User: The target is the transcriptional regulator MraZ: MNRFLSNATNRIDAKGRVSVPAAFRSVLTERNIQELYCFQDFVFPAISVGGLDLLDRFERQIAADDPFSPAANQMSLLIHGGGVFVRLDAEGRLMVTDFIRDFTGITNEVTFVGRADHFQLWQPEAFQALQAQAREERKLAGRRSE

The starting binder is: SSEEELMERAKRIAERLLDAVKDPEERRYVERLIRLAFGTIFDGAMLSYVIIAISVVIIRKRKRGRDDDEEVRELEELLRELRELLRRL

Computed backbone of the complex, before any changes:
């Protein structure tokens, strides 16, 4: 398995750690990712998490667009300037730091969301809200197409 | 542009959302998302942050059995207004 797919919700333990889902740990192992880079997503109130190959992808995207545009500058500031490295412990858990909590609003549980080449950390109700909004957008689009 | 008009109306809805939320923890969460919405230049992100903020507050209040609360009704009206703005985009 070389892609992060689906979602799962896990509880934060008394020491402030959360287990990364087994399917996601398998992807990390297969891709030999030891150190994770976490940054604030610029579209959703979620933390994006990946290896250094994720940074390579975003760097290519910035280079393909106008690199001096306000969008490219904000993207670089959030990704390159604003992220932090984290490591999983021996049991495959990550520390839910204030960096994660403050941006997402996570308290007791984390919803892990696969994004193919990376995954995201969500507050569970925020992910439920995103799914509800996506259903509403499909309804509106269906009305317009008639 | 009419898109700029719609986004400005969304900002006013976000301000009304902040005024409608009284619980300090929920207010801090809403303030965080509103700051993200006002600080982004990505067209869809602003609406996403505000919609998510309203929806999370409604979800949490319903989990506490507050479905008939006047605050929930006010939040649902704000969400309807925002979704109507989306239909115009």
């Amino acid at each position: 398995m070389n892609r992060f797919l689906s979602n799962a919700t896990n509880r934060i333990d008394a020491k402030g750690r959360v287990s990364v889902p087994a399917a996601f740990r398998s992807v990390l192992t297969e891709r030999n990712i030891q150190e994770l880079y976490c940054f604030q997503d610029f579209v959703f109130p979620a933390i994006s998490v990946g290896g250094l190959d994720l940074l390579d992808r975003f760097e290519r995207q910035i280079a393909a667009d106008d690199p001096f545009s306000p969008a490219a500058n904000q993207m670089s500031l959030l990704i390159h300037g604003g992220g932090v490295f984290v490591r999983l412990d021996a049991e495959g858990r990550l520390m839910v730091t204030d960096f994660i909590r403050d941006f997402t609003g996570i308290t007791n549980e984390v919803t892990f969301v696969g994004r193919a080449d990376h995954f995201q950390l969500w507050q569970p109700e925020a992910f439920q809200a995103l799914q509800a909004q996506a259903r509403e957008e499909r309804k509106l689009a269906g009305r317009r197409s008639e | 542009s009419s898109e700029e008009e719609l986004m400005e109306r969304a900002k006013r809805i976000a301000e009304r959302l902040l005024d409608a939320v009284k619980d300090p923890e929920e207010r801090r969460y809403v303030e965080r998302l509103i700051r993200l919405a006002f600080g982004t230049i990505f067209d869809g992100a602003m609406l996403s942050y505000v919609i998510i903020a309203i929806s999370v507050v409604i979800i949490r209040k319903r989990k506490r059995g507050r479905d008939d609360d006047e605050e929930v009704r006010e939040l649902e009206e704000l969400l309807r207004e925002l979704r109507e703005l989306l239909r115009r985009l």

Expert: Effects on binding are judged from models of the complex, so structures and outcomes alike are computed, not measured.

User: Real talk, is V to N at binder position 56 bad news for binding?

Expert: Yes, predicted binding suffers. V56, in helix 3, rests against target E125 and A126, and with asparagine the binder cannot be placed reliably. A polar amide probably suits this close packing poorly.

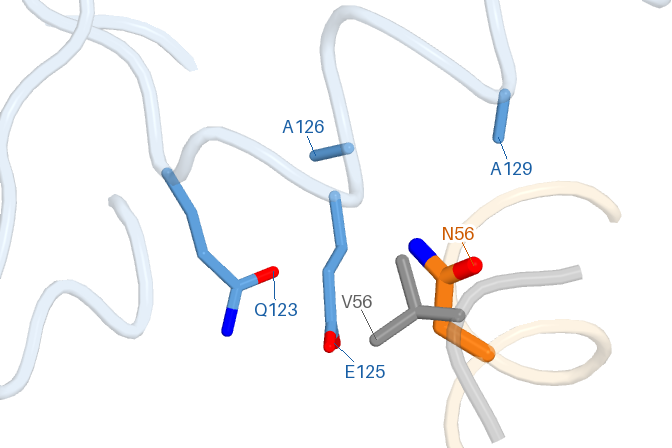
V to N at position 56 near target E125 and A126, with the old side chain gray, the new orange and target residues blue. The close-ups each come from a single predicted structure, whose polar contacts are dashed; the text goes by what most predictions agree on, which may be fewer bonds.

User: Is A to V at position 20 deleterious to binding?

Expert: No, it is predicted to be advantageous and becomes the running best. Neither residue makes a lasting target contact from helix 1. Binder I59 gains contact with target A129, so the effect may be indirect.

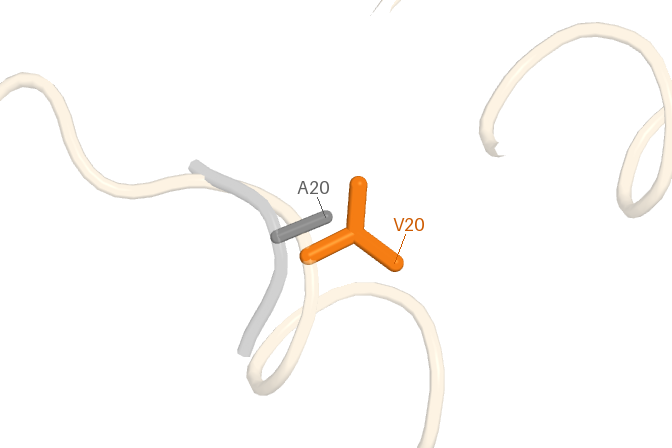
A to V at position 20, with no target residue close enough to draw.

User: Would V to L at position 30 with Y to Q at position 49 raise or lower binding?

Expert: Lower it sharply, the prediction says. Binder Y49 lies against target V43, F44 and P45, V30 has no stable contact, and the variant finds no convincing placement. Losing the ring is a plausible cause, though the substitutions are not separated.

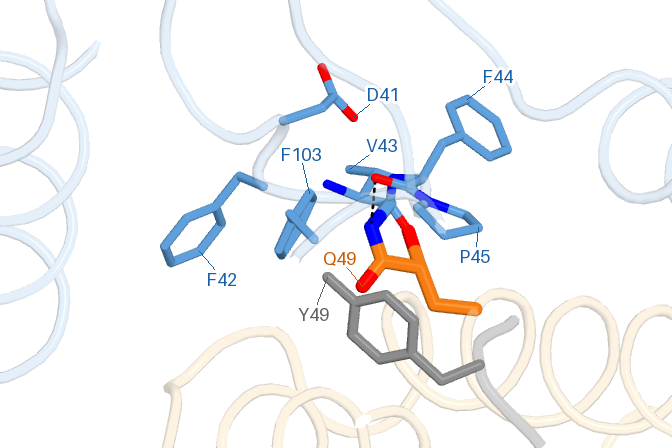
Y to Q at position 49, beside target V43, F44 and P45.

User: Judge Y to F at position 49 with V to L at position 50: does binding drop?

Expert: No, predicted binding climbs, and both are kept. Binder F49 retains target V43, F44 and P45 and adds F103, while position 50 stays off the interface. Shedding the hydroxyl may suit this nonpolar patch, but either substitution could be responsible.

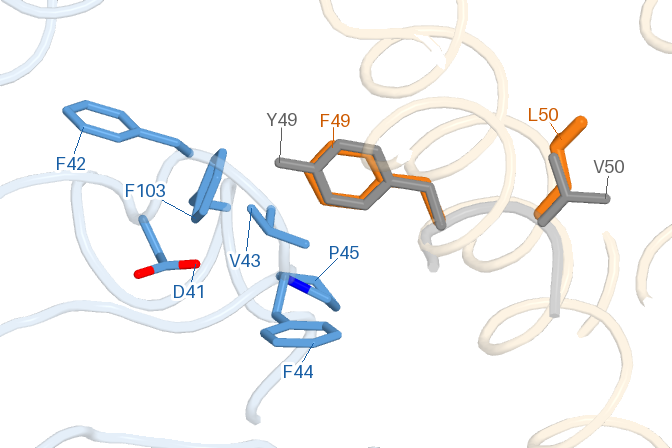
Y to F at position 49 and V to L at position 50, with target F44, P45 and F103.

User: Are L to N at position 36 and R to K at position 60 bad news?

Expert: No, good news: modelled binding rises, and both carry forward. Binder N36 touches target F103 as leucine does. K60 settles against target E125, which arginine only grazes.

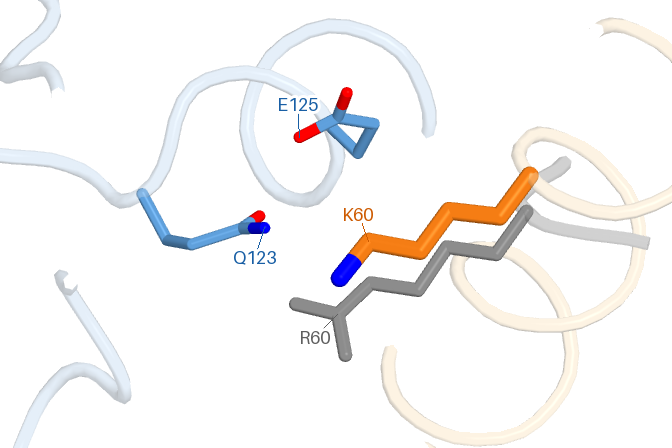
R to K at position 60, near target Q123 and E125.

User: Is the reversal, K to R at position 60, deleterious?

Expert: No, it is predicted to be neutral, so K60 stays. Arginine again only brushes target Q123 and E125, at no evident cost. That points to binder N36 as the source of the previous round's gain.

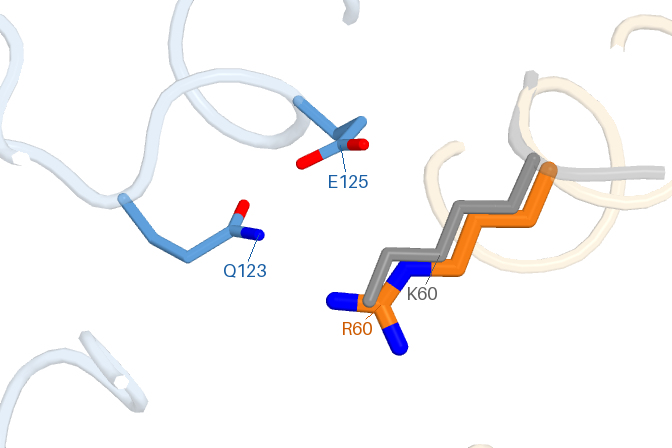
K to R at position 60, near target Q123 and E125.

User: Relative to the running best, would S to L at position 48 raise or lower binding?

Expert: Raise it, according to the prediction, and L48 is kept. Both residues touch target F44, but leucine presumably offers the ring more nonpolar surface. Binder N36 also gains hydrogen bonds to the backbone of target D102 and F103.

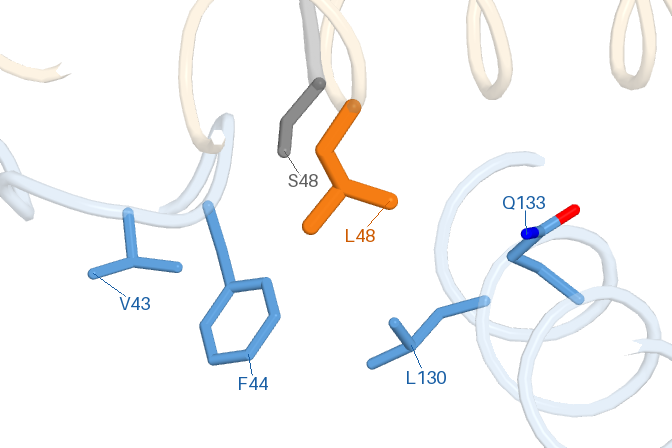
S to L at position 48, beside target V43, F44 and L130.

User: Judge R to K at position 87: does binding drop?

Expert: No, computed binding holds steady, and R87 stays. It lies against target R144, another positive charge, which lysine hardly reaches. Reduced repulsion may offset the lost contact.

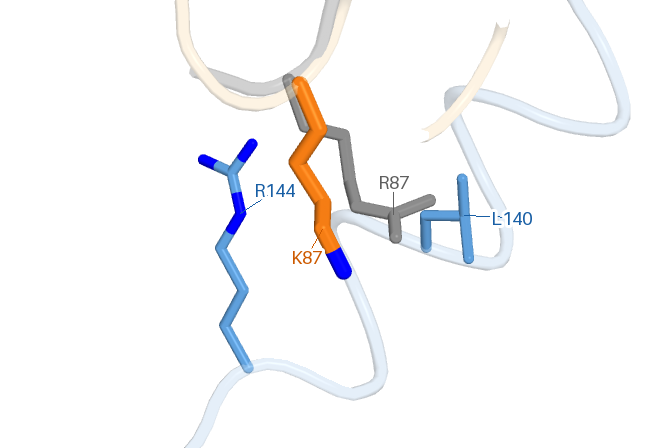
R to K at position 87, near target L140 and R144.

User: Real talk, are T to V at position 40 and F to Q at position 49 bad news?

Expert: Yes, predicted binding suffers. Binder loop position 40 skims target F42 either way. Q49 hydrogen-bonds to the backbone of target V43 but loses target F44 and F103, probably a poor exchange for aromatic packing.

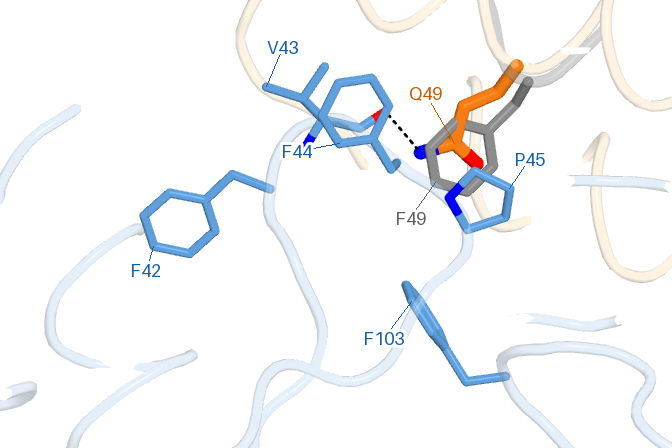
F to Q at position 49, beside target V43, F44 and F103.

User: Is Y to M at position 29 with K to A at position 63 deleterious?

Expert: Yes, it is predicted to be. Binder Y29 leans on target G105 and Q123, whereas methionine merely grazes Q123. Alanine removes binder K63's salt bridge to target E125. Either loss could matter.

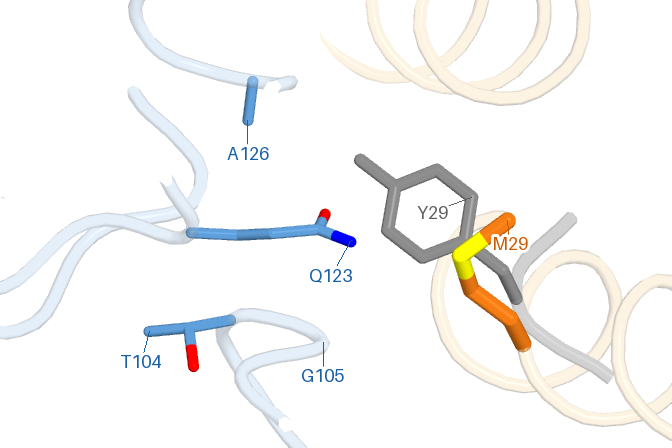
Y to M at position 29, near target G105 and Q123.

User: Would Y to Q at position 29 with R to Y at position 32 raise or lower binding?

Expert: It is expected to lower it greatly. Binder Q29 trades ring packing for a hydrogen bond to target Q123. Y32 loses arginine's hydrogen bond to the backbone of target D102, and binder N36 loses its own, suggesting a loosened helix 2.

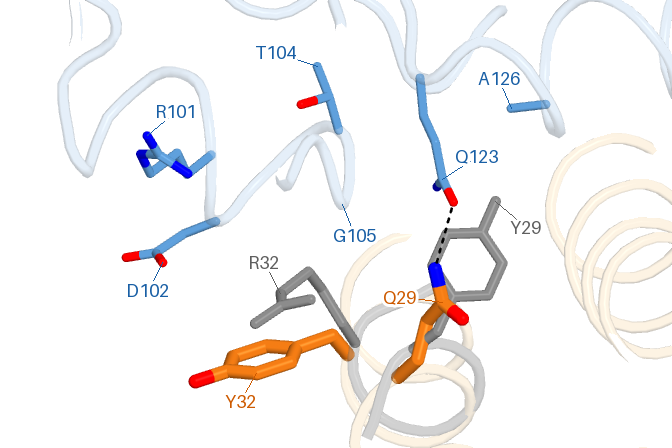
Y to Q at position 29 and R to Y at position 32, near target D102, G105 and Q123.

User: Judge F to Q at position 49 alone: does binding drop?

Expert: Yes, predicted binding drops. Glutamine again bonds to the backbone of target V43, but gives up target F44, P45 and F103. With the substitution isolated, this patch appears to prefer a nonpolar ring to an extra hydrogen bond.

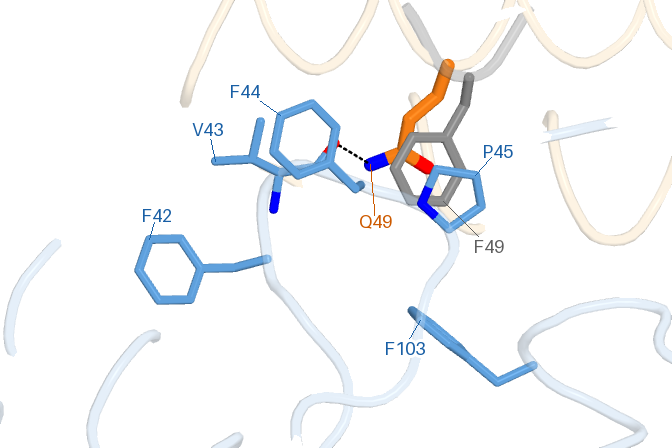
F to Q at position 49, with target V43, F44, P45 and F103.

User: Are F to L at position 49 and I to L at position 59 bad news?

Expert: Yes, modelled binding suffers badly. Binder L49 keeps only target P45, L59 loses target E125, and N36 loses its hydrogen bonds to the target backbone. Being nonpolar may not suffice at position 49, though position 59 could share the blame.

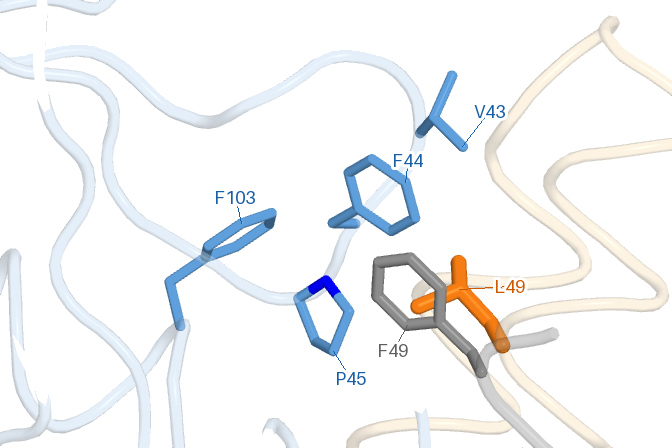
F to L at position 49, beside target F44, P45 and F103.

User: Is L to M at position 33 with L to R at position 86 deleterious?

Expert: No, the pair is predicted to be advantageous and joins the running best. Binder R86 forms a salt bridge with target E137, which leucine scarcely reaches. M33 leaves target P45 for light contact with target D102 through G105. The charge pairing is a plausible explanation, but is not isolated.

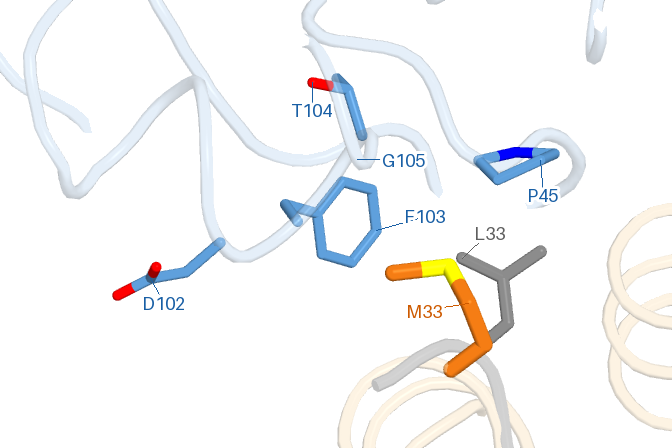
L to M at position 33, near target P45 and D102 through G105.

User: Would A to E at position 45 with S to K at position 55 raise or lower binding?

Expert: Lower it steeply, in the prediction. Binder E45 still touches target V43, and K55 keeps target A129 while adding Q133. The contacts do not clearly explain the fall, although long, charged side chains may fit poorly where small ones sit.

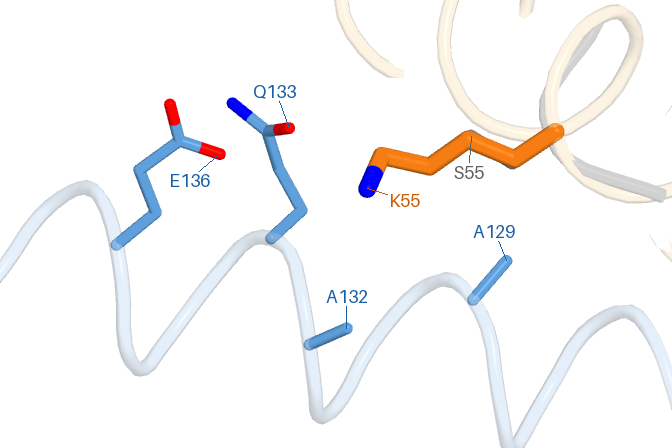
S to K at position 55, near target A129 and Q133.

User: Judge I to L at position 41 with I to V at position 52: does binding drop?

Expert: No, predicted binding holds steady, and neither is kept. Binder L41 extends from target Q74 to M75 and L78, while the shorter V52 loses target A129 and L130. Gain and loss may cancel.

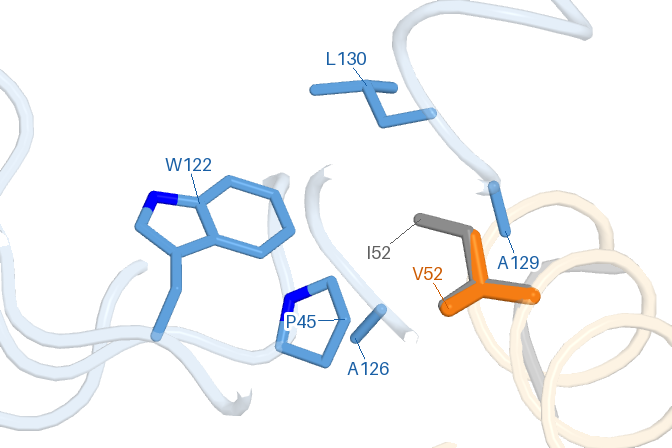
I to V at position 52, with target P45, A126, A129 and L130.

User: Real talk, are L to D at position 48 and V to I at position 56 bad news?

Expert: Yes, computed binding suffers severely, and no dependable arrangement emerges. Aspartate would put a charge where binder L48 meets target F44, and isoleucine might crowd target E125 and A126. Their shares are unknown.

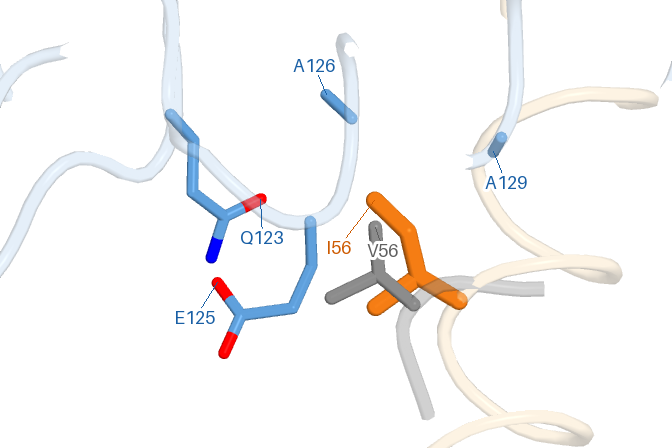
V to I at position 56, near target E125 and A126.

User: Is F to I at position 49 with K to A at position 63 deleterious?

Expert: Yes, deleterious in the prediction. Binder I49 only brushes target V43 and P45, losing the ring's contacts with target F44 and F103. The salt bridge from binder K63 to target E125 also disappears, so both may contribute.

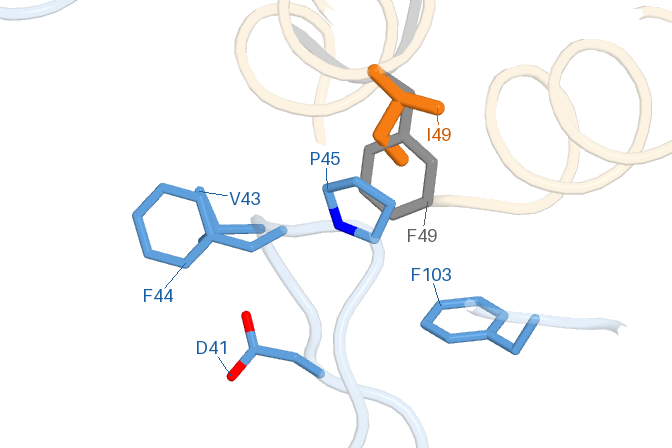
F to I at position 49, beside target V43, F44, P45 and F103.

User: Would V to K at position 56 with R to H at position 86 raise or lower binding?

Expert: A large fall is predicted, with no trustworthy placement of the binder. Lysine may be too long for valine's spot against target E125 and A126. Histidine, shorter and mostly uncharged, is unlikely to preserve the salt bridge to target E137.

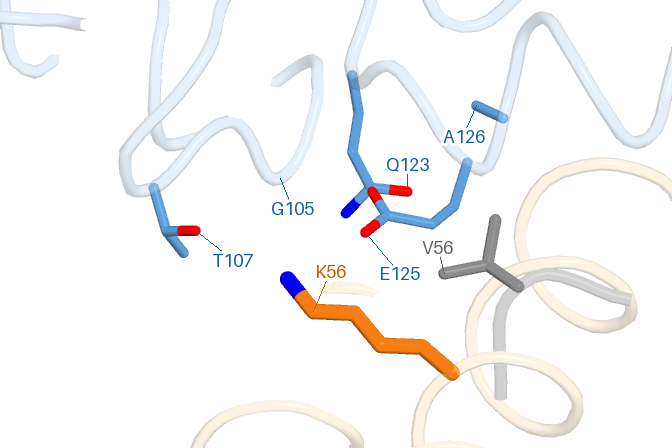
V to K at position 56, near target Q123, E125 and A126.

User: Which design is best overall?

Expert: The running best that gains M33 and R86: SSEEELMERAKRIAERLLDVVKDPEERRYVERMIRNAFGTIFDGAMLLFLIIAISVVIIKKRKRGRDDDEEVRELEELLRELRELRRRL

It also carries V20, N36, L48, F49, L50 and K60. Its predicted binding is far better than the starting design's, and its interface is modelled with confidence.

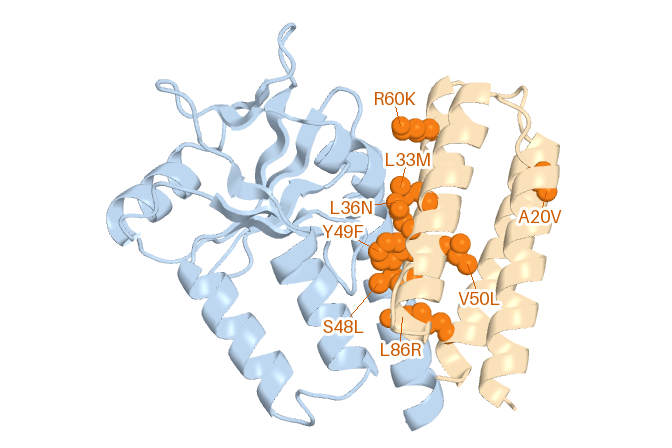
The final complex, with the target pale blue, the binder pale orange and side chains that differ from the start as orange spheres.

User: What does this target want from a binder?

Expert: The predictions favor a nonpolar face on binder helix 3, with F49 against target F44, P45 and F103, and L48 against target F44. Binder I52, V56 and I59 continue that face along the target helix from E125 to L130.

Around it, they favor polar partners: binder N36 bonding to the backbone of target D102 and F103, and the positive K63 and R86 pairing with target E125 and E137. Binder Y29 and R32 also seem worth keeping, though they and the salt bridges are probed only in paired substitutions. Lysine and arginine serve about equally at binder positions 60 and 87.

The predictions argue against glutamine at binder position 49 and asparagine at 56, and every variant lacking the ring at 49 or valine at 56 fares worse. Less certainly, they disfavor charged side chains at binder positions 45, 48 and 55.